The target was a TfoX C-terminal domain-containing protein from Planctomycetota.

Target sequence: MPDDCTPIAQLRNLGVACERDLNAVQIYTLGDIKELGIEKTFEVLMLGRIARGARHRNGGGTTFNAVYLYALYGAVHDIDWRAIPDVKKSRFKELTARMRKEHGS

Starting nanobody, numbered sequentially along the chain: QVKLQESGGGLVQPGESLTLSCAVSVRTAWLNSVGWYRQAPGKQREMVASITAIGITTYLDSVKGRFTVSRDNTKNTVKLQMNSLKPEDTAIYYCNAKDRLEGIDYDYWGQGTQVTVSS

Predicted structure:
Amino acid sequence: MPDDCTPIAQLRNLGVACERDLNAVQIYTLGDIKELGIEKTFEVLMLGRIARGARHRNGGGTTFNAVYLYALYGAVHDIDWRAIPDVKKSRFKELTARMRKEHGS
Amino acid sequence: QVKLQESGGGLVQPGESLTLSCAVSVRTAWLNSVGWYRQAPGKQREMVASITAIGITTYLDSVKGRFTVSRDNTKNTVKLQMNSLKPEDTAIYYCNAKDRLEGIDYDYWGQGTQVTVSS
């Protein structure tokens, strides 16, 4: 199990590209994700990507894609994002749909 | 809990400038928006300027072109540059931060700093 000081790119499901995006919004470690919570981390990540011009209008990977929530959940629980519980996947899809409405995406 | 501390208020002459600063106790990149409100005696608190997480700014019509809001996420500070001050700008100025967590909206407020523009 990674400790709270573990950098983003060393966490399961997350790599250097995700680390760059998270670091740009002052999220540097597993501890930061745990402090902020998975759902808020996802929101801050997506809004930060929009601010840097990474927006995609058709709802793809830069517009509140639920796969990022799966990846974050797995990173916190040290689980492959494909293997997270189906109940969690369903919850995250509902959450991302709601966030798309709230942020006009 | 988000704590906000304003500084930079004072007494100035019409046409002068002031810079208000707000120290924020959390990483400002994590907040949905930050900004400034003001309240003059006998009036309701009104939004003066705000800046969202994605950099969208909004200003009260009467301050557009004179006031500039900015934030420095590396220093966790929010600033309001106030130029060409008028007696009508006299008020207590409050730093504000807005956050949305699990569908619940949170508002955080500083204690306020007085700005007085002599008539």

Every structure described here, and every gain, loss or lack of change in binding, was computed rather than measured.

## Round 1: Arg100

The first mutation put tyrosine in place of the binder's Arg100, a CDR3 residue that formed a salt bridge with target Glu102 and a backbone hydrogen bond to target Lys40. Tyrosine was predicted to weaken binding greatly, so the starting design remained the template. The variant had no reliable pose, but losing the positive charge opposite the target's glutamate was a plausible cause.

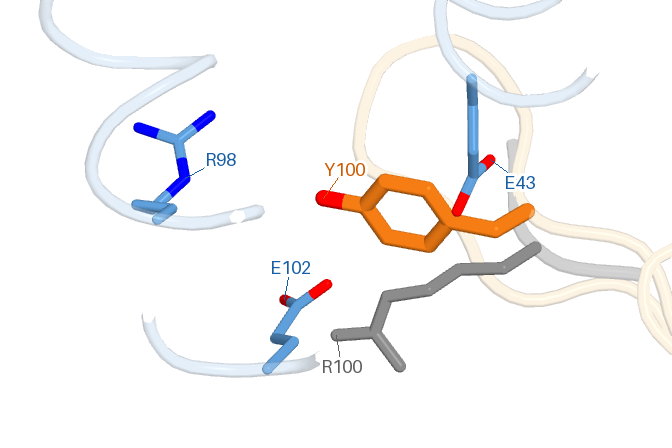
Tyrosine in place of Arg100 near target Glu43, Arg98 and Glu102, with the old side chain gray, the new one orange and target residues blue. Each close-up shows one of several predicted models, with close polar atoms joined by dashes; the description keeps to bonds found in a majority of the models.

## Round 2: Asn32 and Ile54

Glutamine went in place of CDR1's Asn32, which hydrogen-bonded to target Lys40, and leucine in place of CDR2's Ile54, which lay against target Leu47, Ile50 and Ala51. Due to these mutations, the modeled interaction was undermined, and both were dropped. The binder could not be placed with confidence. Both kept the old chemistry, so a longer amide or a differently branched side chain may have spoiled the fit.

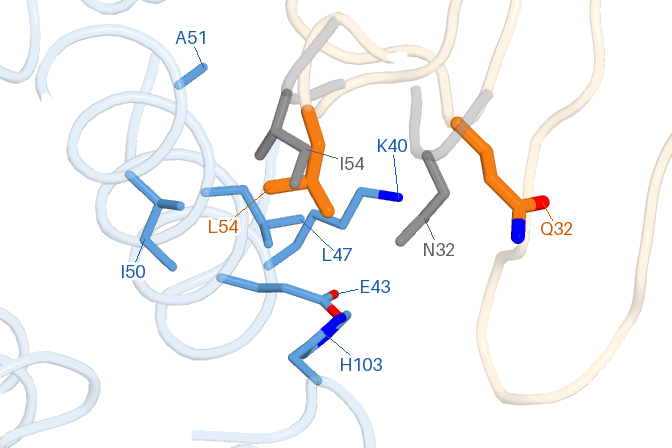
Glutamine and leucine in place of Asn32 and Ile54, near target Lys40, Glu43, Leu47 and Ile50.

## Round 3: Ile54 and Arg100

This round tried tyrosine in place of Ile54, on the target's hydrophobic Leu47 patch, and leucine in place of Arg100, the partner of target Glu102. When the pair was modeled, the complex was severely destabilized, and the template stood. No dependable pose emerged. Arginine's charge was gone again, though the bulky ring at position 54 could also have contributed.

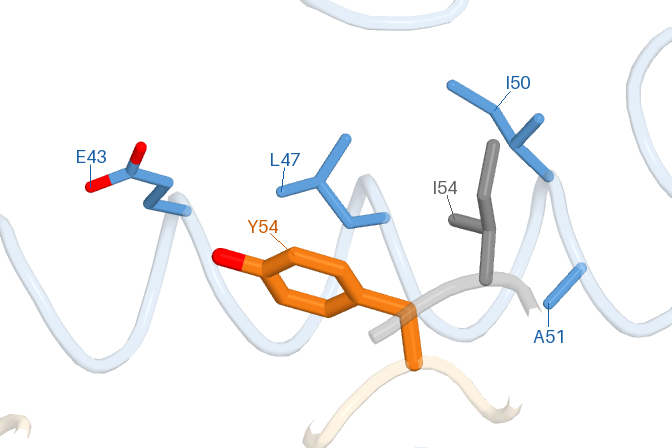
Tyrosine in place of Ile54, beside target Glu43, Leu47, Ile50 and Ala51.

## Round 4: Leu101

Glycine was put in place of Leu101, the CDR3 residue resting against target Lys40. Glycine probably impaired binding, according to the prediction, and leucine was kept. The pose was uncertain. Lysine has a hydrocarbon stem that leucine can cover, so glycine may have left it bare while also loosening the loop.

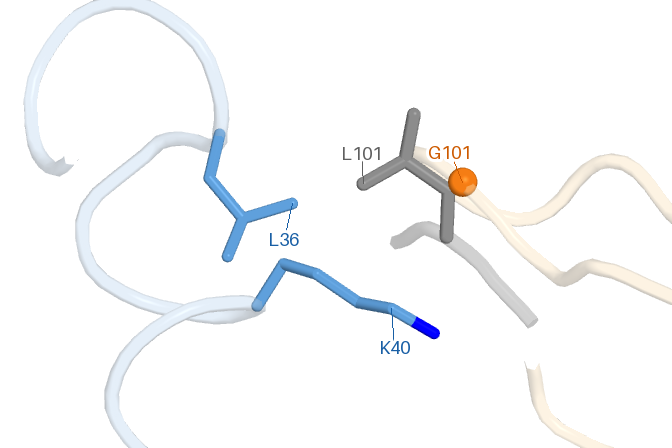
Glycine in place of Leu101, near target Leu36 and Lys40.

## Round 5: Asp99 and Asp105

In CDR3, asparagine went in place of Asp99, which formed a salt bridge with target Lys40, and glutamate in place of Asp105, which had no lasting target contact. Introduced into this binder, the pair was a predicted improvement and became part of the template.

Asn99 held Lys40 through a hydrogen bond, while Glu105 stayed clear of the target. The binder's Ala29 lost its contacts with target Gln26, and its Trp30 left target Glu35. A neutral amide may have suited a lysine flanked by the target's own Glu39 and Glu43, but neither mutation could be credited alone.

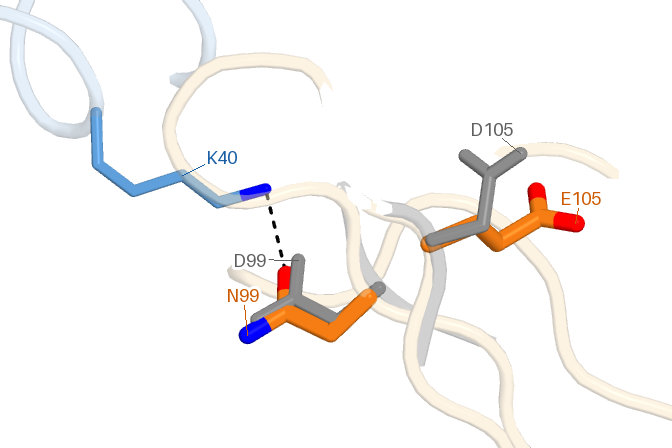
Asparagine and glutamate in place of Asp99 and Asp105, with target Lys40.

## Round 6: Asn32 and Ile54

Aspartate was tried in place of Asn32, which now hydrogen-bonded to target Lys40 and Glu43, and glutamate in place of Ile54, which touched target Leu47 and Ile50. The pair was computed to weaken binding sharply and was discarded. Without a trustworthy pose, only chemistry suggested why: aspartate would bring a like charge close to Glu43, and glutamate would set a charge against a hydrophobic surface.

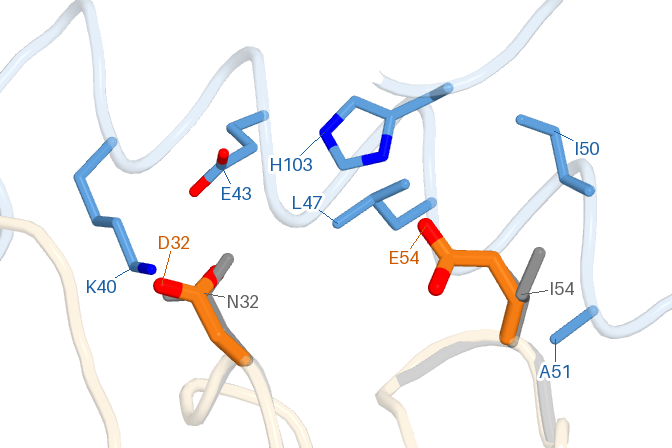
Aspartate and glutamate in place of Asn32 and Ile54, laid onto the earlier pose near target Lys40, Glu43, Leu47 and Ile50.

## Round 7: Asn99

Next came glutamate in place of Asn99, the binder's recently introduced hydrogen-bond partner for target Lys40. Due to this mutation, the predicted interaction was undermined, and asparagine stayed. Glu99 only grazed Lys40, and added contacts from the binder's Thr28 and Ala29 to target Gln26 did not compensate. Since the shorter aspartate had formed a salt bridge here, glutamate's length was a likely problem.

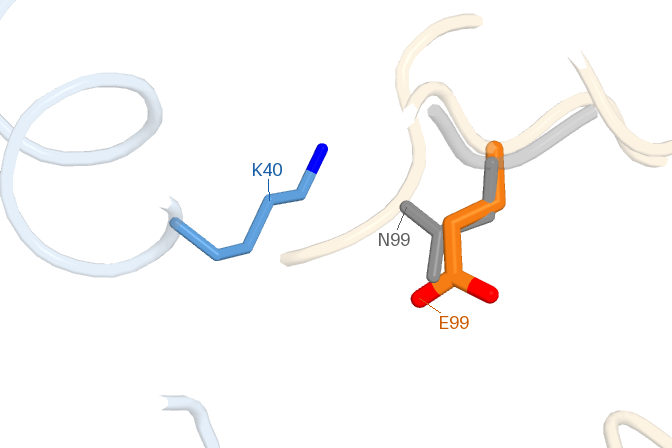
Glutamate in place of Asn99, with target Lys40.

## Round 8: Arg27 and Arg100

Asparagine went in place of CDR1's Arg27, which lay against target Gln26, hydrogen-bonded to its backbone and formed a salt bridge with target Asp32. Lysine went in place of Arg100, whose backbone bonded to target Lys40. When these were modeled, the complex was destabilized, so both arginines were retained. The binder's position was unresolved. Asparagine lacks arginine's reach and charge, and lysine lacks its broad hydrogen-bonding tip; either could have mattered.

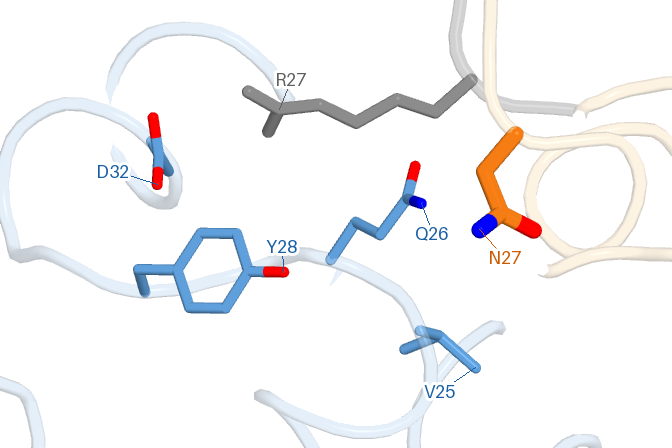
Asparagine in place of Arg27, near target Val25, Gln26, Tyr28 and Asp32.

## Round 9: Arg27 and Trp30

This round put glutamine in place of Arg27, the partner of target Gln26 and Asp32, and methionine in place of Trp30. That CDR1 tryptophan packed against target Gln26, Ile27 and Leu36, hydrogen-bonded to the backbone of Val25, and reached Lys40 through its own backbone. The pair probably impaired binding severely in the model and was set aside. No pose was convincing. Methionine offers neither a broad ring nor a side-chain hydrogen-bond donor, though the loss of Arg27 may have shared the blame.

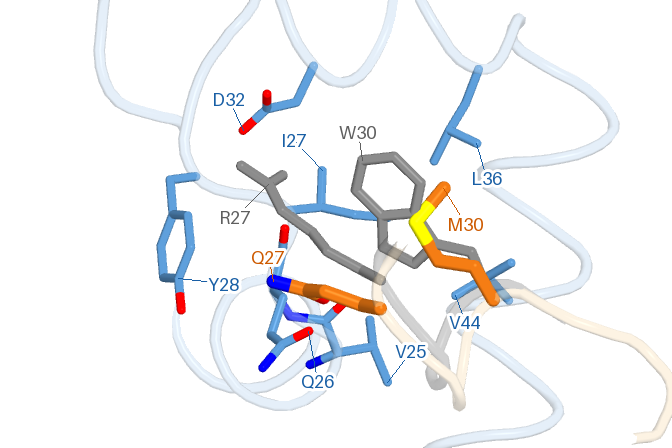
Glutamine and methionine in place of Arg27 and Trp30, laid onto the earlier pose near target Val25, Gln26, Ile27, Asp32 and Leu36.

## Round 10: Ala53

Tryptophan was placed in CDR2 in place of Ala53, which touched target Leu47. Introduced into this binder, it was a major predicted setback, and alanine remained. The variant could not be reliably positioned. Alanine's methyl group already reached the target helix, so there was probably no room for a large ring.

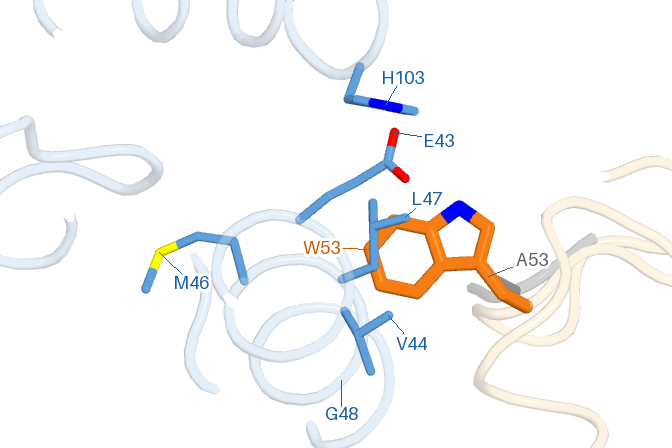
Tryptophan in place of Ala53, laid onto the earlier pose near target Glu43, Val44, Met46 and Leu47.

## Round 11: Thr57

Isoleucine went in place of Thr57, a CDR2 residue with no persistent target contact. It was predicted to strengthen binding and joined the template. Ile57 made no steady contact either, but the binder's Ala29 packed against target Gln26 again, while Trp30 regained target Glu35 and bonded to the Gln26 backbone. The effect was presumably indirect, and the contacts did not reveal how it arose.

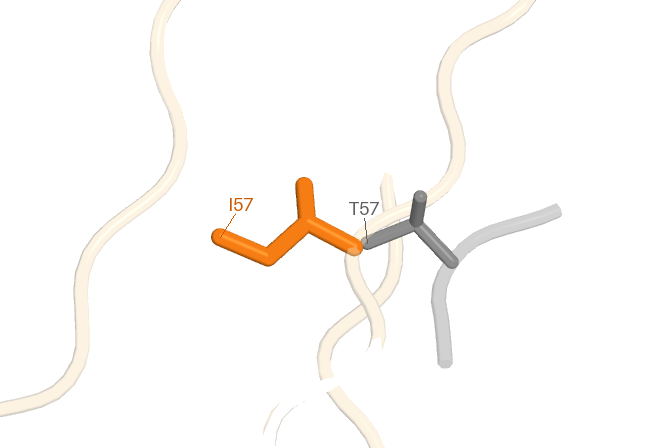
Isoleucine in place of Thr57, with no target residue close enough to be drawn.

## Round 12: Trp30 and Leu101

Isoleucine was tried in place of Trp30, whose contacts spanned target Val25, Gln26, Ile27, Glu35, Leu36 and Lys40, and tryptophan in place of Leu101, which rested on Lys40. Due to the pair, the computed interaction was badly undermined, and the template was unchanged. The pose was doubtful. A second large loss involving Trp30 suggested that its ring was an anchor, although crowding at position 101 was also possible.

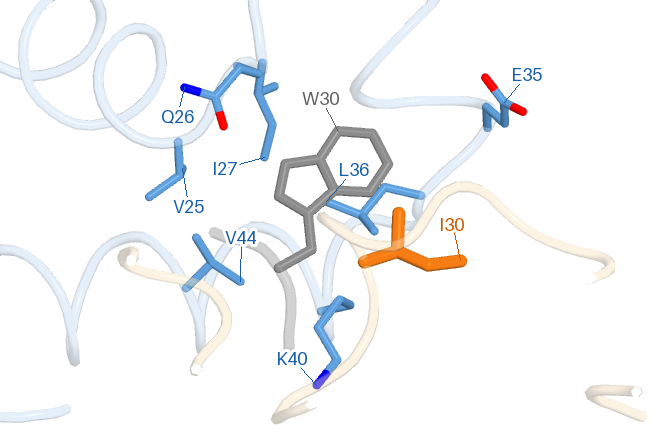
Isoleucine in place of Trp30, among target Val25, Gln26, Ile27, Leu36, Lys40 and Val44.

## Round 13: Leu101 and Glu102

Phenylalanine went in place of Leu101, beside target Lys40, and leucine in place of the binder's Glu102, which only brushed target Glu39. When both were modeled, the complex was destabilized, and neither was kept. Phe101 had no steady hold on the target, and Leu102 remained as marginal as its predecessor. Lost packing against Lys40 was the likelier cause, consistent with the glycine result.

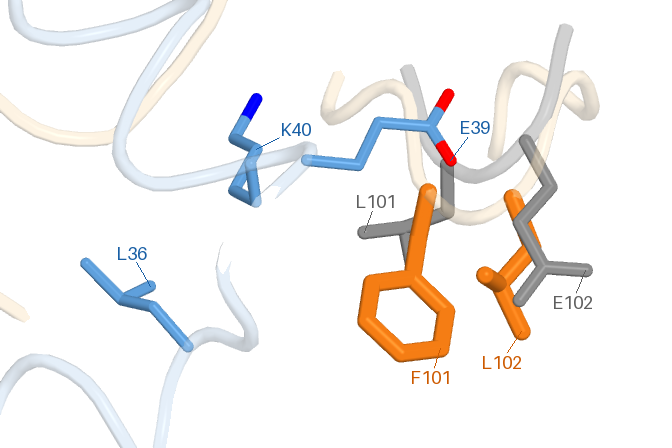
Phenylalanine and leucine in place of the binder's Leu101 and Glu102, near target Leu36, Glu39 and Lys40.

## Round 14: Ile54

Tyrosine was now tried alone in place of Ile54, which lay against target Leu47 and Ile50. By the prediction, it probably impaired binding, so it was not adopted.

Tyr54 reached widely, touching target Val25, Val44, Leu47, Gly48 and Ala51 and hydrogen-bonding to the Val44 backbone. However, the binder's Trp30 lost its bond to target Lys40, Asn32 lost Glu43, and Ala53 lost Leu47, while the binder's Glu102 approached the like-charged target Glu39. The ring appeared to gain its contacts by shifting the binder at its neighbors' expense.

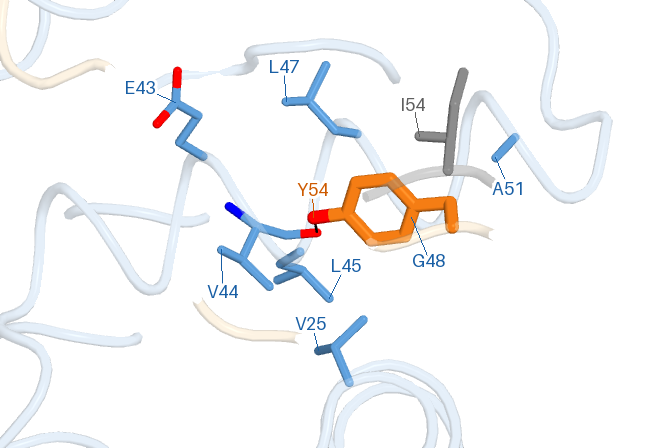
Tyrosine in place of Ile54, with the old binder laid onto the new pose, near target Val25, Val44, Leu47, Gly48 and Ala51.

## Round 15: Ala29 and Ile54

Valine went in place of both Ala29, which touched target Val25 and Gln26 and made a backbone bond to the latter, and Ile54, on target Leu47 and Ile50. Introduced into this binder, the two valines were a computed improvement and were carried forward.

Both kept the packing partners of the old residues. The backbone bond at position 29 disappeared, as did Arg27's salt bridge with target Asp32 and Trp30's contacts with target Glu35 and the Gln26 backbone. A closer hydrophobic fit was possible, but the contacts did not explain the gain or single out either valine.

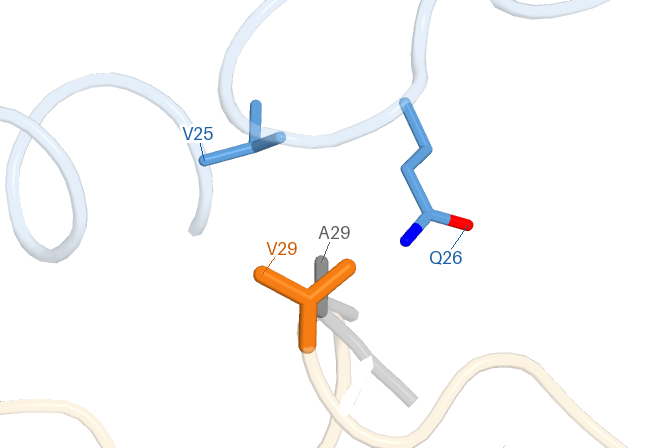
Valine in place of Ala29, beside target Val25 and Gln26.

## Round 16: Thr52

Asparagine was put in place of Thr52, a CDR2 residue without a stable target contact. It left predicted binding essentially unchanged, and the template kept threonine. Asn52 did not engage the target either, so this exchange of small polar residues probably had little to disturb.

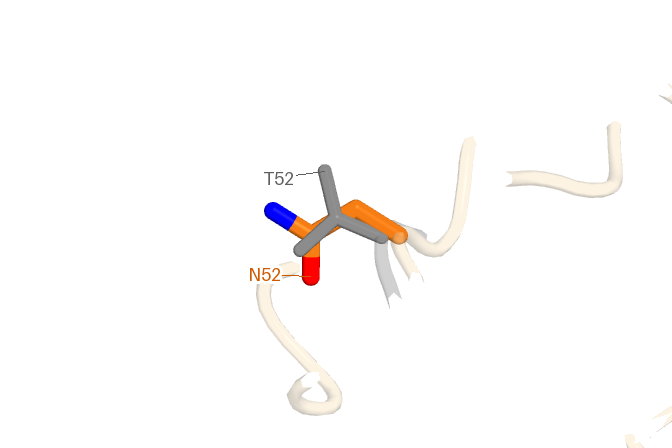
Asparagine in place of Thr52, with no target residue near enough to be shown.

## Round 17: Asn32

Serine was tried in place of Asn32, which hydrogen-bonded to target Lys40 and Glu43. Due to this single mutation, the modeled interaction was heavily undermined, and asparagine stayed. No credible pose was found. An amide can accept a hydrogen bond from lysine while donating one to glutamate, and serine was probably too short to bridge them.

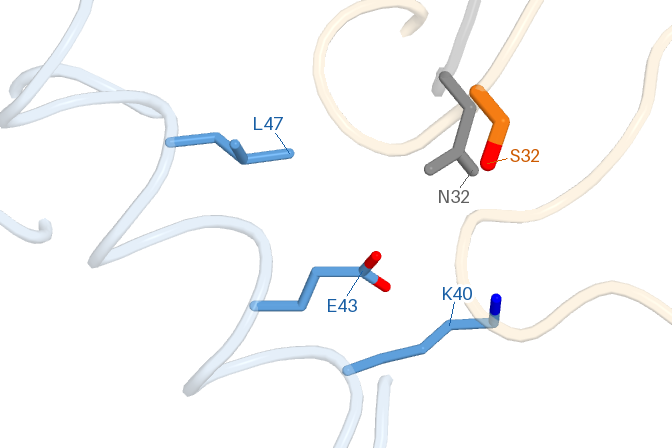
Serine in place of Asn32, near target Lys40, Glu43 and Leu47.

## Round 18: Asn32 and Ala53

Tryptophan went in place of Asn32, between target Lys40 and Glu43, and isoleucine in place of Ala53, against target Leu47. When the pair was modeled, the complex was strongly destabilized, and both were rejected. The binder had no clear placement. Both mutations added bulk at seemingly tight positions, and tryptophan also removed the bridging amide.

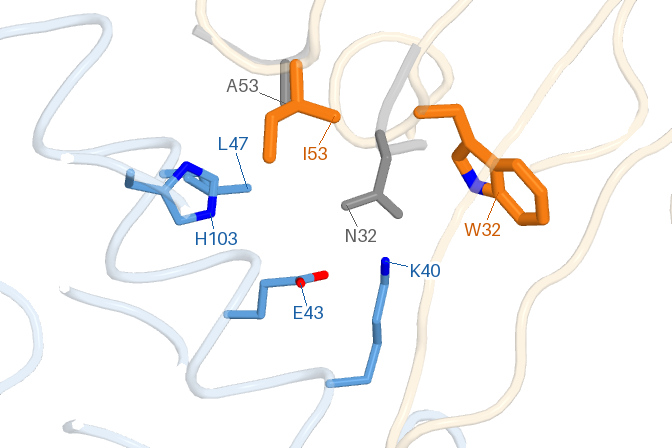
Tryptophan and isoleucine in place of Asn32 and Ala53, laid onto the earlier pose near target Lys40, Glu43 and Leu47.

## The resulting design

The best design was the template from round 15, carrying Val29, Val54, Ile57, Asn99 and Glu105. It was predicted to bind far better than the starting nanobody, with moderate confidence in the modeled interface.

Final sequence: QVKLQESGGGLVQPGESLTLSCAVSVRTVWLNSVGWYRQAPGKQREMVASITAVGIITYLDSVKGRFTVSRDNTKNTVKLQMNSLKPEDTAIYYCNAKNRLEGIEYDYWGQGTQVTVSS

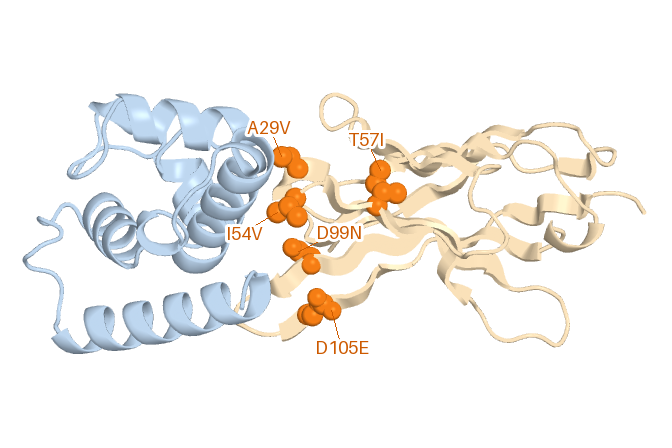
The whole final complex, with the target pale blue, the binder pale orange and side chains that differ from the start as orange spheres.

The predictions favored a binder built around target Lys40. It was held by short amides at binder positions 32 and 99, a leucine at 101, and the backbones of Trp30 and Arg100. Asn32, which also bonded to target Glu43, had especially clear support, since every variant lacking it fared worse.

On one side, the models favored tryptophan at 30 against target Ile27, Leu36 and Val44, with a hydrogen bond to the Val25 backbone. Arg27, Val29 and the backbone of framework Asn73 gathered around target Gln26, although the evidence for Trp30, Arg27 and Val29 came only from paired mutations. On the other side, target Leu47 and Ile50 suited compact hydrophobic residues, alanine at 53 and valine or isoleucine at 54, while Arg100 supplied a positive partner for target Glu102. Isoleucine at 57 helped without steadily touching the target.

The predictions argued against bulky rings at binder positions 53, 54 and 101, glycine at 101, glutamate at 99, added negative charge at 32 and 54 together, and giving up Trp30 or either interface arginine. They favored preserving the fit around Lys40 over simply adding contacts.